Mutations in a minibinder directed at a VRR-NUC domain

A tryptophan marks this site on a VRR-NUC domain-containing protein from Bacillota. It lies in a helical stretch rich in nonpolar side chains, with loops and charged residues nearby. The binder has 89 residues. All structures and effects described here come from computational prediction, and real binding may differ.

Target sequence: MLEKDIEARLVRKVRELGGKAYKFESPGTLGVPDRLVCMPEGTAVFVELKAPGKTPRPNQLHRHQELRALGFPVFGCVDSLEAVDAFIGWLDLFCQINSAILSATLELYQDYQEMLDNAV

Starting binder: MKFLKMKLKESLKEDVIEILKKQYDKAEDKEEDLESSDDNDEDKIEDVKELKKKLKKVIKKAKKGKITYSELYFEIFDIGELKVLPYQR

The two are predicted to dock like this:
Amino acid sequence: MLEKDIEARLVRKVRELGGKAYKFESPGTLGVPDRLVCMPEGTAVFVELKAPGKTPRPNQLHRHQELRALGFPVFGCVDSLEAVDAFIGWLDLFCQINSAILSATLELYQDYQEMLDNAV
Amino acid sequence: MKFLKMKLKESLKEDVIEILKKQYDKAEDKEEDLESSDDNDEDKIEDVKELKKKLKKVIKKAKKGKITYSELYFEIFDIGELKVLPYQR
């Protein structure tokens, strides 16, 4: 099994959920994840693809930790077709939870704007 | 503003619980499929059982109103590390 087979399944499954799995590059910064997965309603998830039996390099691990500290989900070692399927299952769950939280947050933001408008 | 340390809003609680319960039901279905399969994989079955345990824990905390937004995100991330979540199209 080749990394390209894992990548192809990831790209296809993300598209089937309505998202995009962009190649992610940051010139001048070592170790950024391979893919940025963008889903409807503004969810962003980073994915590191690996050939079976390969693990992230130290620079990659450091970037993953930085991104997680900023609050981004990072799947740091997607190394099989089964790992892709598990990621997609998680992505669907996370998007549902995030959509519900987003709706509640927008309600709070609307109330705050009304408060500001009334105070002026 | 300490939004992530706030308790889950009451109006959101029911929606979150429903989402998690549906995921728990999918995990039960996957467990049954794995147990009835000719290539019964005991490691995968054990991972699905652990997934169900983690989901039940989060559901219980949400029902009690004792989970913060950050704790909810942490539990969802932790679930992702099991690599056995059911996928449904």
């Amino acid at each position: 099994m080749l990394e390209k087979d894992i990548e192809a399944r990831l790209v296809r499954k993300v598209r089937e959920l309505g998202g995009k799995a962009y190649k992610f590059e940051s010139p001048g910064t070592l170790g950024v994840p391979d893919r940025l997965v963008c889903m409807p309603e503004g969810t962003a998830v980073f994915v590191e693809l690996k050939a079976p039996g390969k693990t992230p390099r130290p620079n990659q691990l450091h970037r993953h930790q930085e991104l997680r500290a900023l609050g981004f989900p990072v799947f740091g070692c997607v190394d099989s077709l089964e790992a892709v399927d598990a990621f997609i299952g998680w992505l669907d769950l996370f998007c549902q939870i995030n959509s519900a939280i987003l709706s509640a947050t927008l309600e709070l933001y609307q109330d705050y704007q009304e408060m500001l408008d009334n105070a002026v | 503003m300490k939004f992530l340390k706030m308790k889950l809003k009451e109006s959101l609680k029911e929606d979150v619980i429903e989402i998690l319960k549906k995921q728990y039901d999918k995990a039960e279905d996957k467990e049954e499929d794995l147990e009835s399969s000719d290539d019964n994989d005991e490691d995968k079955i054990e991972d699905v059982k652990e997934l169900k345990k983690k989901l039940k824990k989060v559901i219980k905390k949400a029902k009690k109103g004792k989970i913060t937004y950050s704790e909810l995100y942490f539990e969802i991330f932790d679930i992702g590390e099991l690599k056995v979540l059911p996928y449904q199209r």

Residues given by letter and number, such as that tryptophan, W90, belong to the target; binder sites are called positions. Each trial mutates the reference, meaning the best design so far, and is compared with it.

Trial 1. With I to F at position 19 and K to R at position 83, the binder shows a large loss of predicted affinity. In the reference, the isoleucine in helix 1 rests on Q96 and I97, and the lysine in helix 4 hydrogen bonds to the C77 backbone. The variant cannot be placed reliably, so the cause is unresolved.

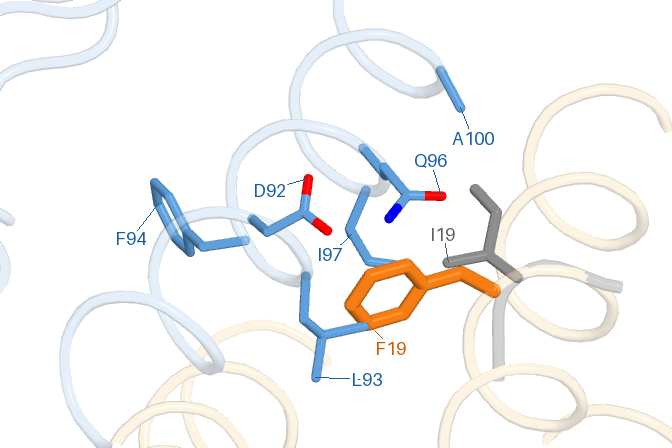
I to F at position 19, overlaid on the reference pose near L93, Q96 and I97, with the old side chain gray, the new one orange and target residues blue. These views use one predicted model apiece and draw its polar contacts as dashes; some don't hold up in repeat predictions, and the text doesn't count them.

Trial 2. For F to I at position 3 and F to M at position 77, we expect stronger binding. In the N-terminal loop, isoleucine settles against T105 and L108, whereas phenylalanine only grazed I101 and T105. In helix 3, methionine keeps P73 and exchanges W90 and F94 for F72. Either nonpolar replacement may fit better than the rigid ring. This variant becomes the reference.

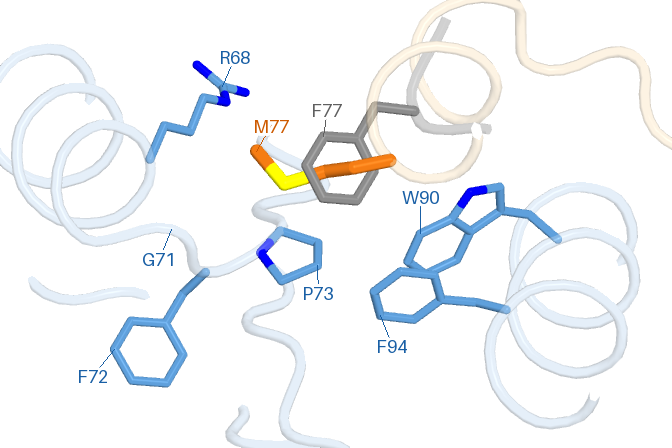
F to M at position 77, with F72, P73, W90 and F94.

Trial 3. The predicted outcome of Q to M at position 23, E to D at position 75 and I to L at position 76 is a large loss of target engagement. Originally, the glutamine touches L93, the glutamate has no stable partner, and the isoleucine lies against L93, F94 and I97, with its backbone hydrogen bonded to W90. No dependable pose emerges to explain the loss.

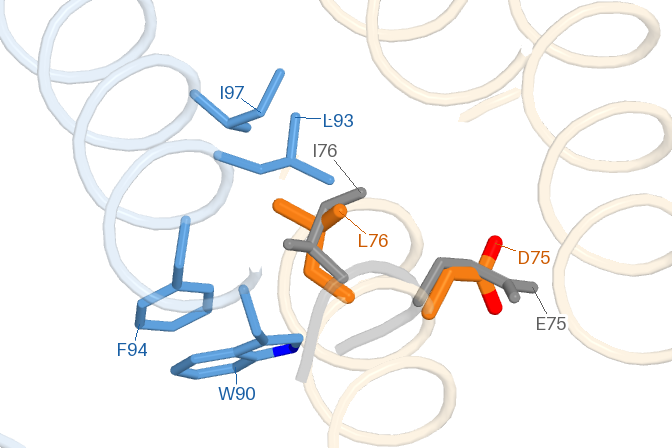
I to L at position 76 and E to D at position 75, with W90, L93, F94 and I97.

Trial 4. Following I to F at position 3 and L to Y at position 72, the modelled complex is much less stable. Its arrangement is uncertain. The starting design accommodated phenylalanine at position 3, so suspicion falls on the tyrosine, which may be too large for leucine's place in helix 3 against I97 and I101.

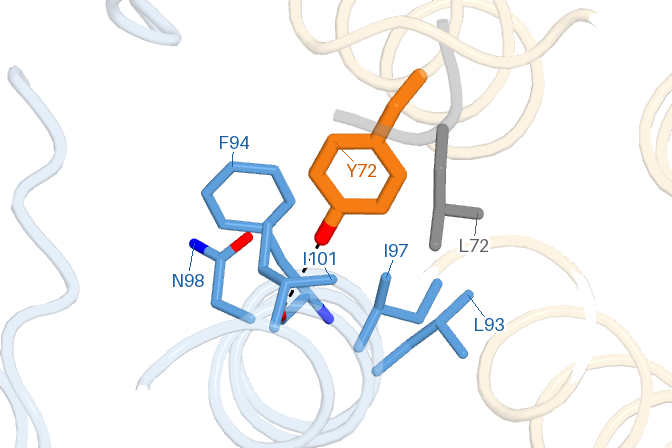
L to Y at position 72, with I97 and I101.

Trial 5. Together, K to L at position 9, S to T at position 11 and I to M at position 19 appear detrimental to predicted binding. The loop lysine formed salt bridges with E107 and D111, which leucine cannot replace. Threonine makes no lasting contact, while methionine retains Q96 and I97. Lost charge pairing may contribute, as may reduced packing at positions 3, 72 and 74.

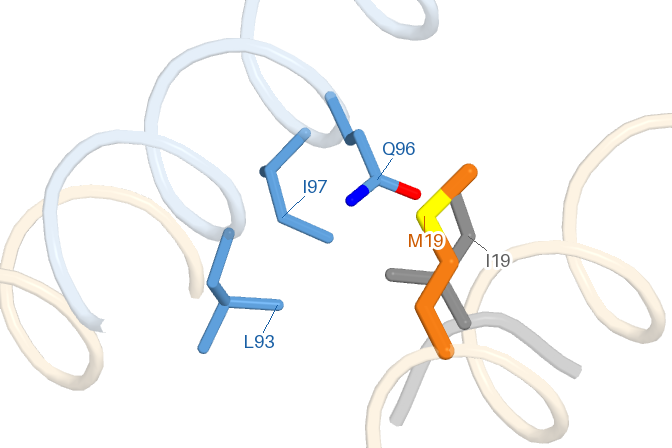
I to M at position 19, with L93, Q96 and I97.

Trial 6. Against the reference, the binder carrying Y to R at position 73 and I to V at position 76 shows essentially unchanged predicted affinity. Arginine keeps the hydrogen bond to the G71 backbone and the packing on F94, but leaves N98. Valine, branched like isoleucine, preserves its contacts. Neither mutation is retained here.

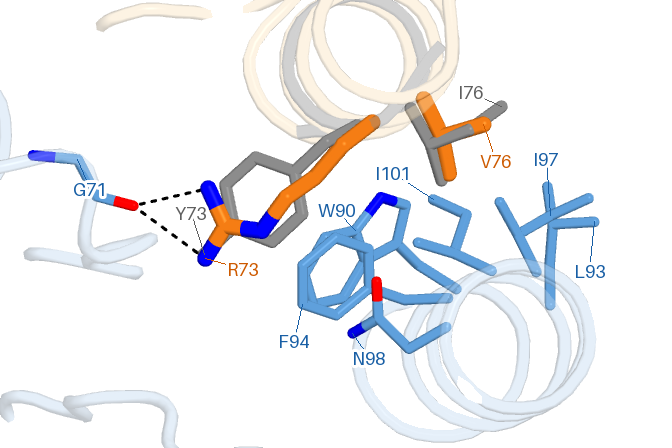
Y to R at position 73 and I to V at position 76, with G71, W90, F94 and N98.

Trial 7. For I to W at position 3, L to S at position 72 and E to D at position 81, we expect far weaker binding. The model finds no convincing placement. Tryptophan could crowd T105 and L108, serine offers little nonpolar surface to I97 and I101, and the shorter aspartate might miss glutamate's salt bridge with R68.

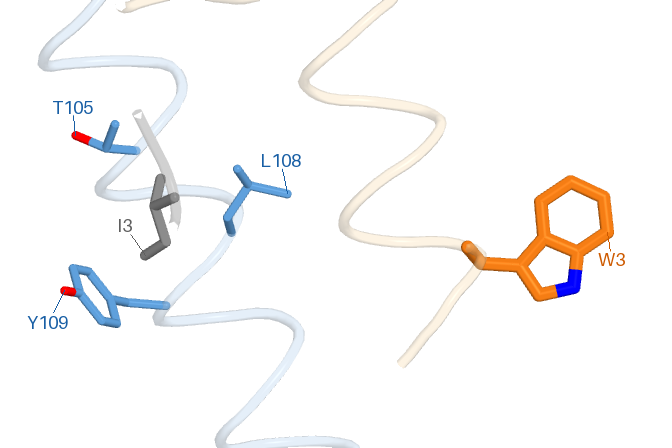
I to W at position 3, overlaid on the reference pose near T105, L108 and Y109.

Trial 8. The computed effect of I to Y at position 19, Y to V at position 69 and L to I at position 72 is a severe loss of engagement. The original side chains together cover Q96, I97, I101 and A104 along a target helix. Without a trustworthy pose for the variant, no individual mutation can be blamed.

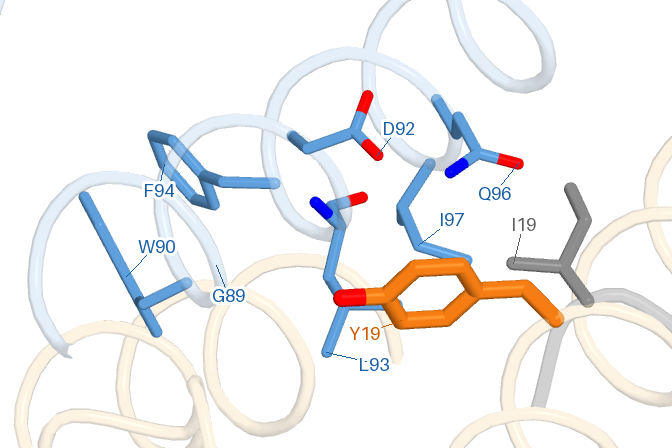
I to Y at position 19, overlaid on the reference pose near L93, Q96 and I97.

Trial 9. Following K to V at position 9, L to Q at position 12 and E to F at position 81, the complex is predicted to be less stable. The binder shifts, and glutamine hydrogen bonds to the I101 backbone, keeping leucine's contact with A104 but not A100. This apparently fails to offset the lost salt bridges from position 9 to E107 and D111, and from position 81 to R68.

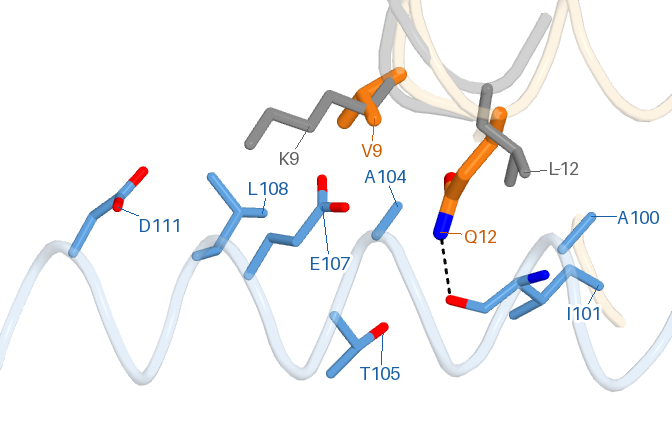
L to Q at position 12 and K to V at position 9, with I101, A104, E107 and D111.

Trial 10. The pairing of Y to F at position 69 and K to E at position 83 appears inconsequential for modelled binding. Phenylalanine still covers I101 and A104, suggesting that the hydroxyl is dispensable. Glutamate leans on W90, where lysine only brushed C77 and A86. Helix 4 gains other contacts, but position 44 loses its salt bridge with E82. The reference stands.

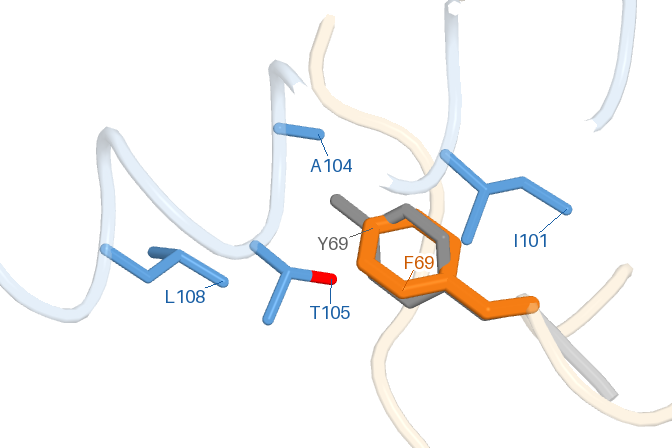
Y to F at position 69, with I101 and A104.

Trial 11. With Y to R at position 73, K to M at position 83 and R to N at position 89, the binder shows a large gain in predicted affinity. The pose shifts, bringing position 19 from Q96 and I97 onto L93. Arginine leaves G71, lies along F94, I97 and I101, and hydrogen bonds to N98. Methionine supplies a nonpolar partner for W90. In the C-terminal loop, asparagine trades arginine's bond to the E16 backbone for packing on P52 and hydrogen bonds with D79. Since arginine at position 73 brought no gain in trial 6, the combination probably matters. This variant becomes the reference.

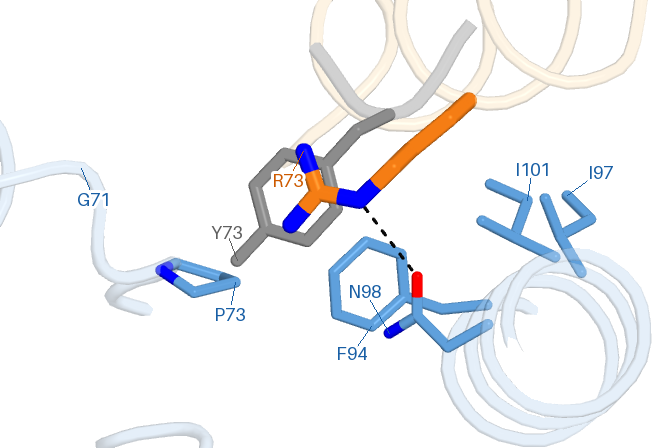
Y to R at position 73, with F94, I97, N98 and I101.

Trial 12. For K to Y at position 9, L to F at position 20 and N to Y at position 89, we expect binding on par with the reference. Position 9 now only skims E107 with either residue, and position 20 stays on L93. Tyrosine at position 89 loses asparagine's side-chain hydrogen bond but keeps its backbone bond to D79 and adds G53, perhaps an even exchange. The reference is kept.

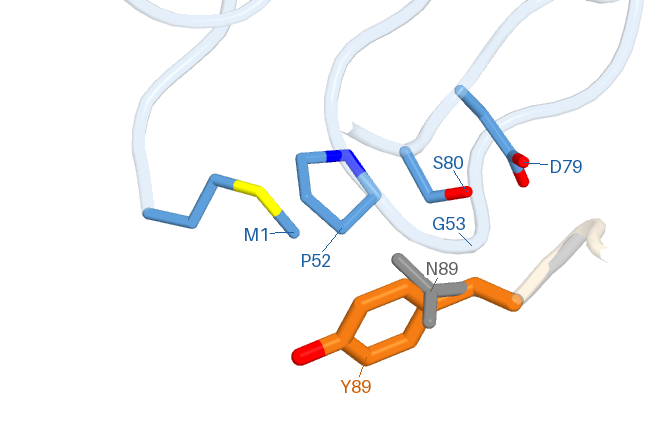
N to Y at position 89, with P52, G53 and D79.

Trial 13. The predicted result of I to Y at position 76, E to Y at position 81 and V to W at position 84 is a loss of engagement. Position 76 keeps its partners and adds a hydrogen bond to the W90 backbone. However, position 81 gives up its salt bridge with R68 and its hold on F75 and G76, while tryptophan leaves valine's niche among A83, A86 and F87. These helix 4 changes plausibly outweigh the new bond.

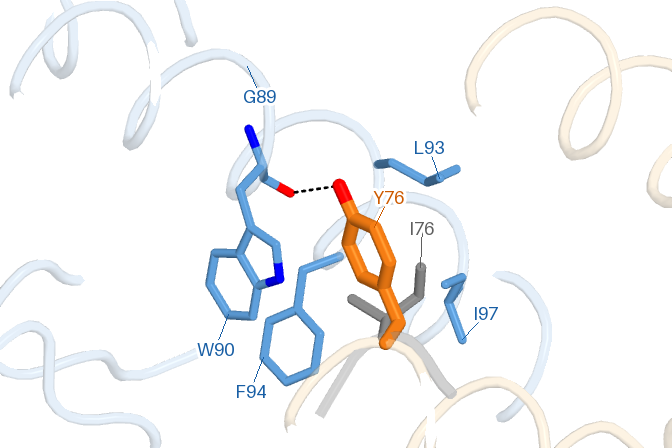
I to Y at position 76, with W90, L93, F94 and I97.

Trial 14. Following Y to K at position 87 and N to L at position 89, the computed complex is less stable. Tyrosine had covered E82 and A86, with a backbone hydrogen bond to S80, and asparagine had held P52 and D79. Neither replacement keeps a persistent contact. The binder shifts, returning position 19 to Q96 and I97, which suggests that its C-terminal end helps set the pose.

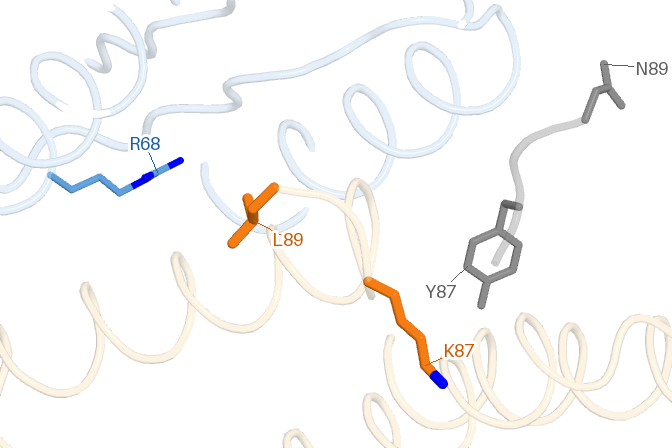
Y to K at position 87 and N to L at position 89, with the old binder overlaid on the new pose and R68 drawn.

Trial 15. Combining R to Y at position 73 with V to L at position 84 appears unfavorable for predicted binding. Tyrosine touches F94 and N98 but loses arginine's hydrogen bond and its reach to I97 and I101. Leucine keeps F75, A86 and F87 but misses A83. Either poorer fit could be responsible.

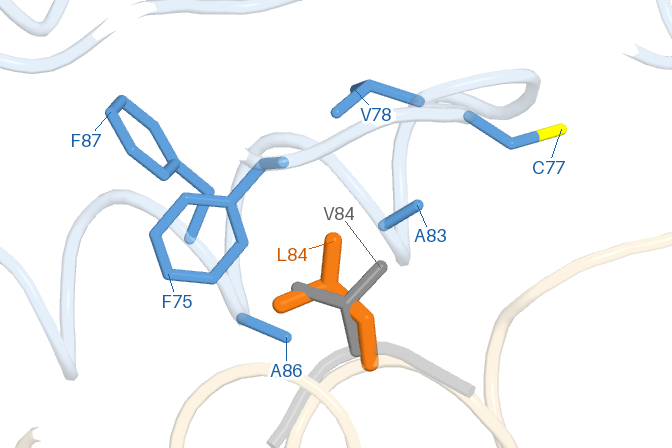
V to L at position 84, with F75, A83, A86 and F87.

Trial 16. Relative to the reference, the binder carrying M to Y at position 77 and N to W at position 89 shows little change in predicted affinity. Tyrosine adds G71 to methionine's P73 and F94. Tryptophan spreads onto M1 and G53, keeping the backbone bond to D79 but not the side-chain one. Both sites seem to have room for rings, and the reference stays.

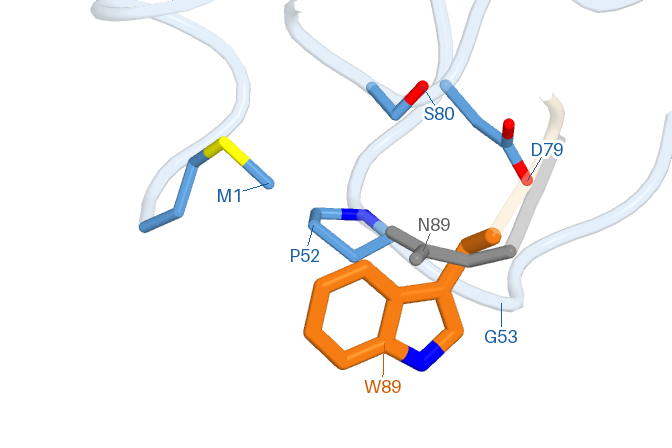
N to W at position 89, with M1, P52, G53 and D79.

Trial 17. For Y to M at position 69, I to F at position 76 and Y to E at position 87, we expect much weaker binding. Methionine loses A100, while phenylalanine keeps isoleucine's partners. Glutamate places a negative charge beside E82, where tyrosine had packed, so repulsion is a likely contributor. Position 81 also detaches from F75 and G76.

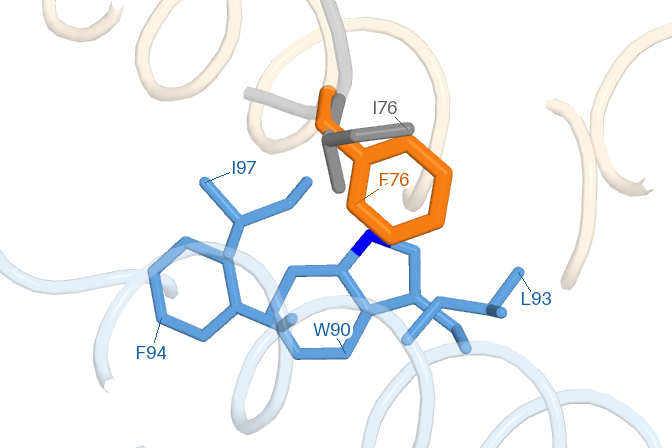
I to F at position 76, with W90, L93, F94 and I97.

Trial 18. The modelled consequence of L to A at position 20 and V to A at position 84 is a large loss of engagement. Position 20 no longer reaches L93, and position 84 retains only F75, losing A83, A86 and F87. Position 81 again releases F75 and G76. A lone methyl group seems too small to support this packing.

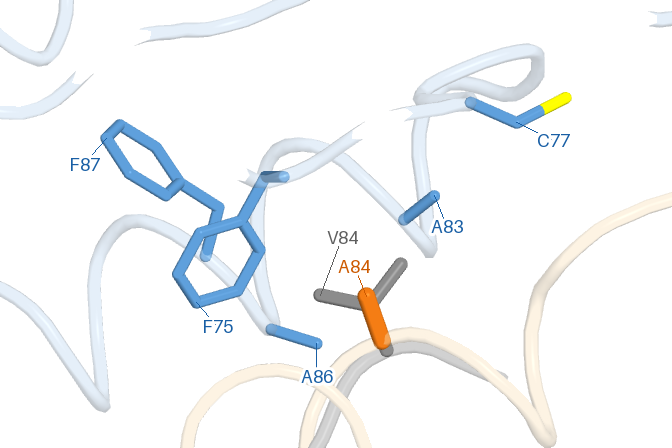
V to A at position 84, with F75, A83, A86 and F87.

Trial 19. Following I to Y at position 19, K to R at position 30 and I to V at position 76, the complex is predicted to be more stable. Tyrosine keeps L93, adds G89 and hydrogen bonds to the W90 backbone. Arginine loses lysine's salt bridge with E82, position 20 leaves L93, and valine preserves isoleucine's contacts. Tyrosine is thus the likeliest source of the gain, although it accompanied a loss in trial 8, with a different reference and other mutations. This variant becomes the reference.

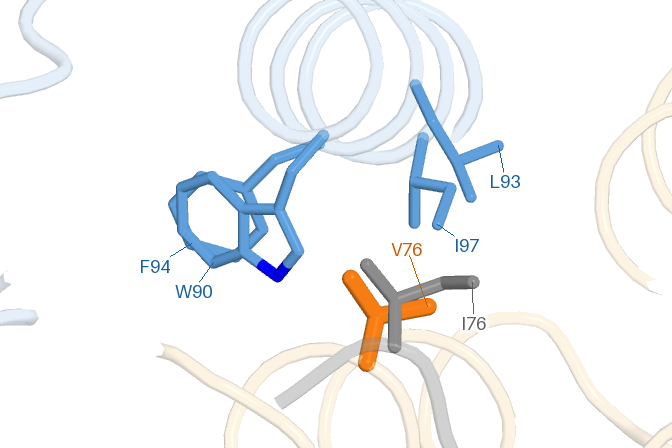
I to V at position 76, with W90, L93, F94 and I97.

The best design overall carries the mutations of trials 2, 11 and 19. It has a confidently modelled interface and is predicted to bind far better than the starting binder.

Final binder: MKILKMKLKESLKEDVIEYLKKQYDKAEDREEDLESSDDNDEDKIEDVKELKKKLKKVIKKAKKGKITYSELRFEVMDIGELMVLPYQN

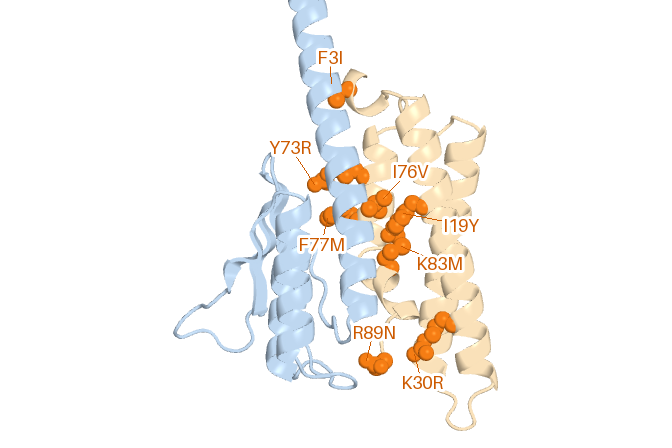
The whole final complex, with the target pale blue, the binder pale orange and side chains that differ from the start as orange spheres.

For this target, the predictions favor nonpolar coverage of the helical face from W90 to L108, with hydrogen bonds at its edges. Because mutations were always combined, individual preferences are inferences. The favored side chains are isoleucine or valine at position 76, leucine at 72, an aromatic ring at 69 and isoleucine at 3, with methionine at 83 against W90 and methionine or tyrosine at 77 against P73 and F94. In the final pose, tyrosine at position 19 and arginine at 73 each combine packing with a hydrogen bond, to the W90 backbone and N98 respectively.

At the C-terminal end, the predictions favor glutamate at position 81 opposite R68, valine at 84 among F75, A83, A86 and F87, tyrosine at 87 over E82 and A86, and asparagine or a large aromatic residue at 89 beside P52 and D79. They argue against replacing the leucine at position 72, resizing position 84, putting a ring at 76, removing the charge at 81, using leucine at 89, or placing a charged residue at 87, especially an acid beside E82.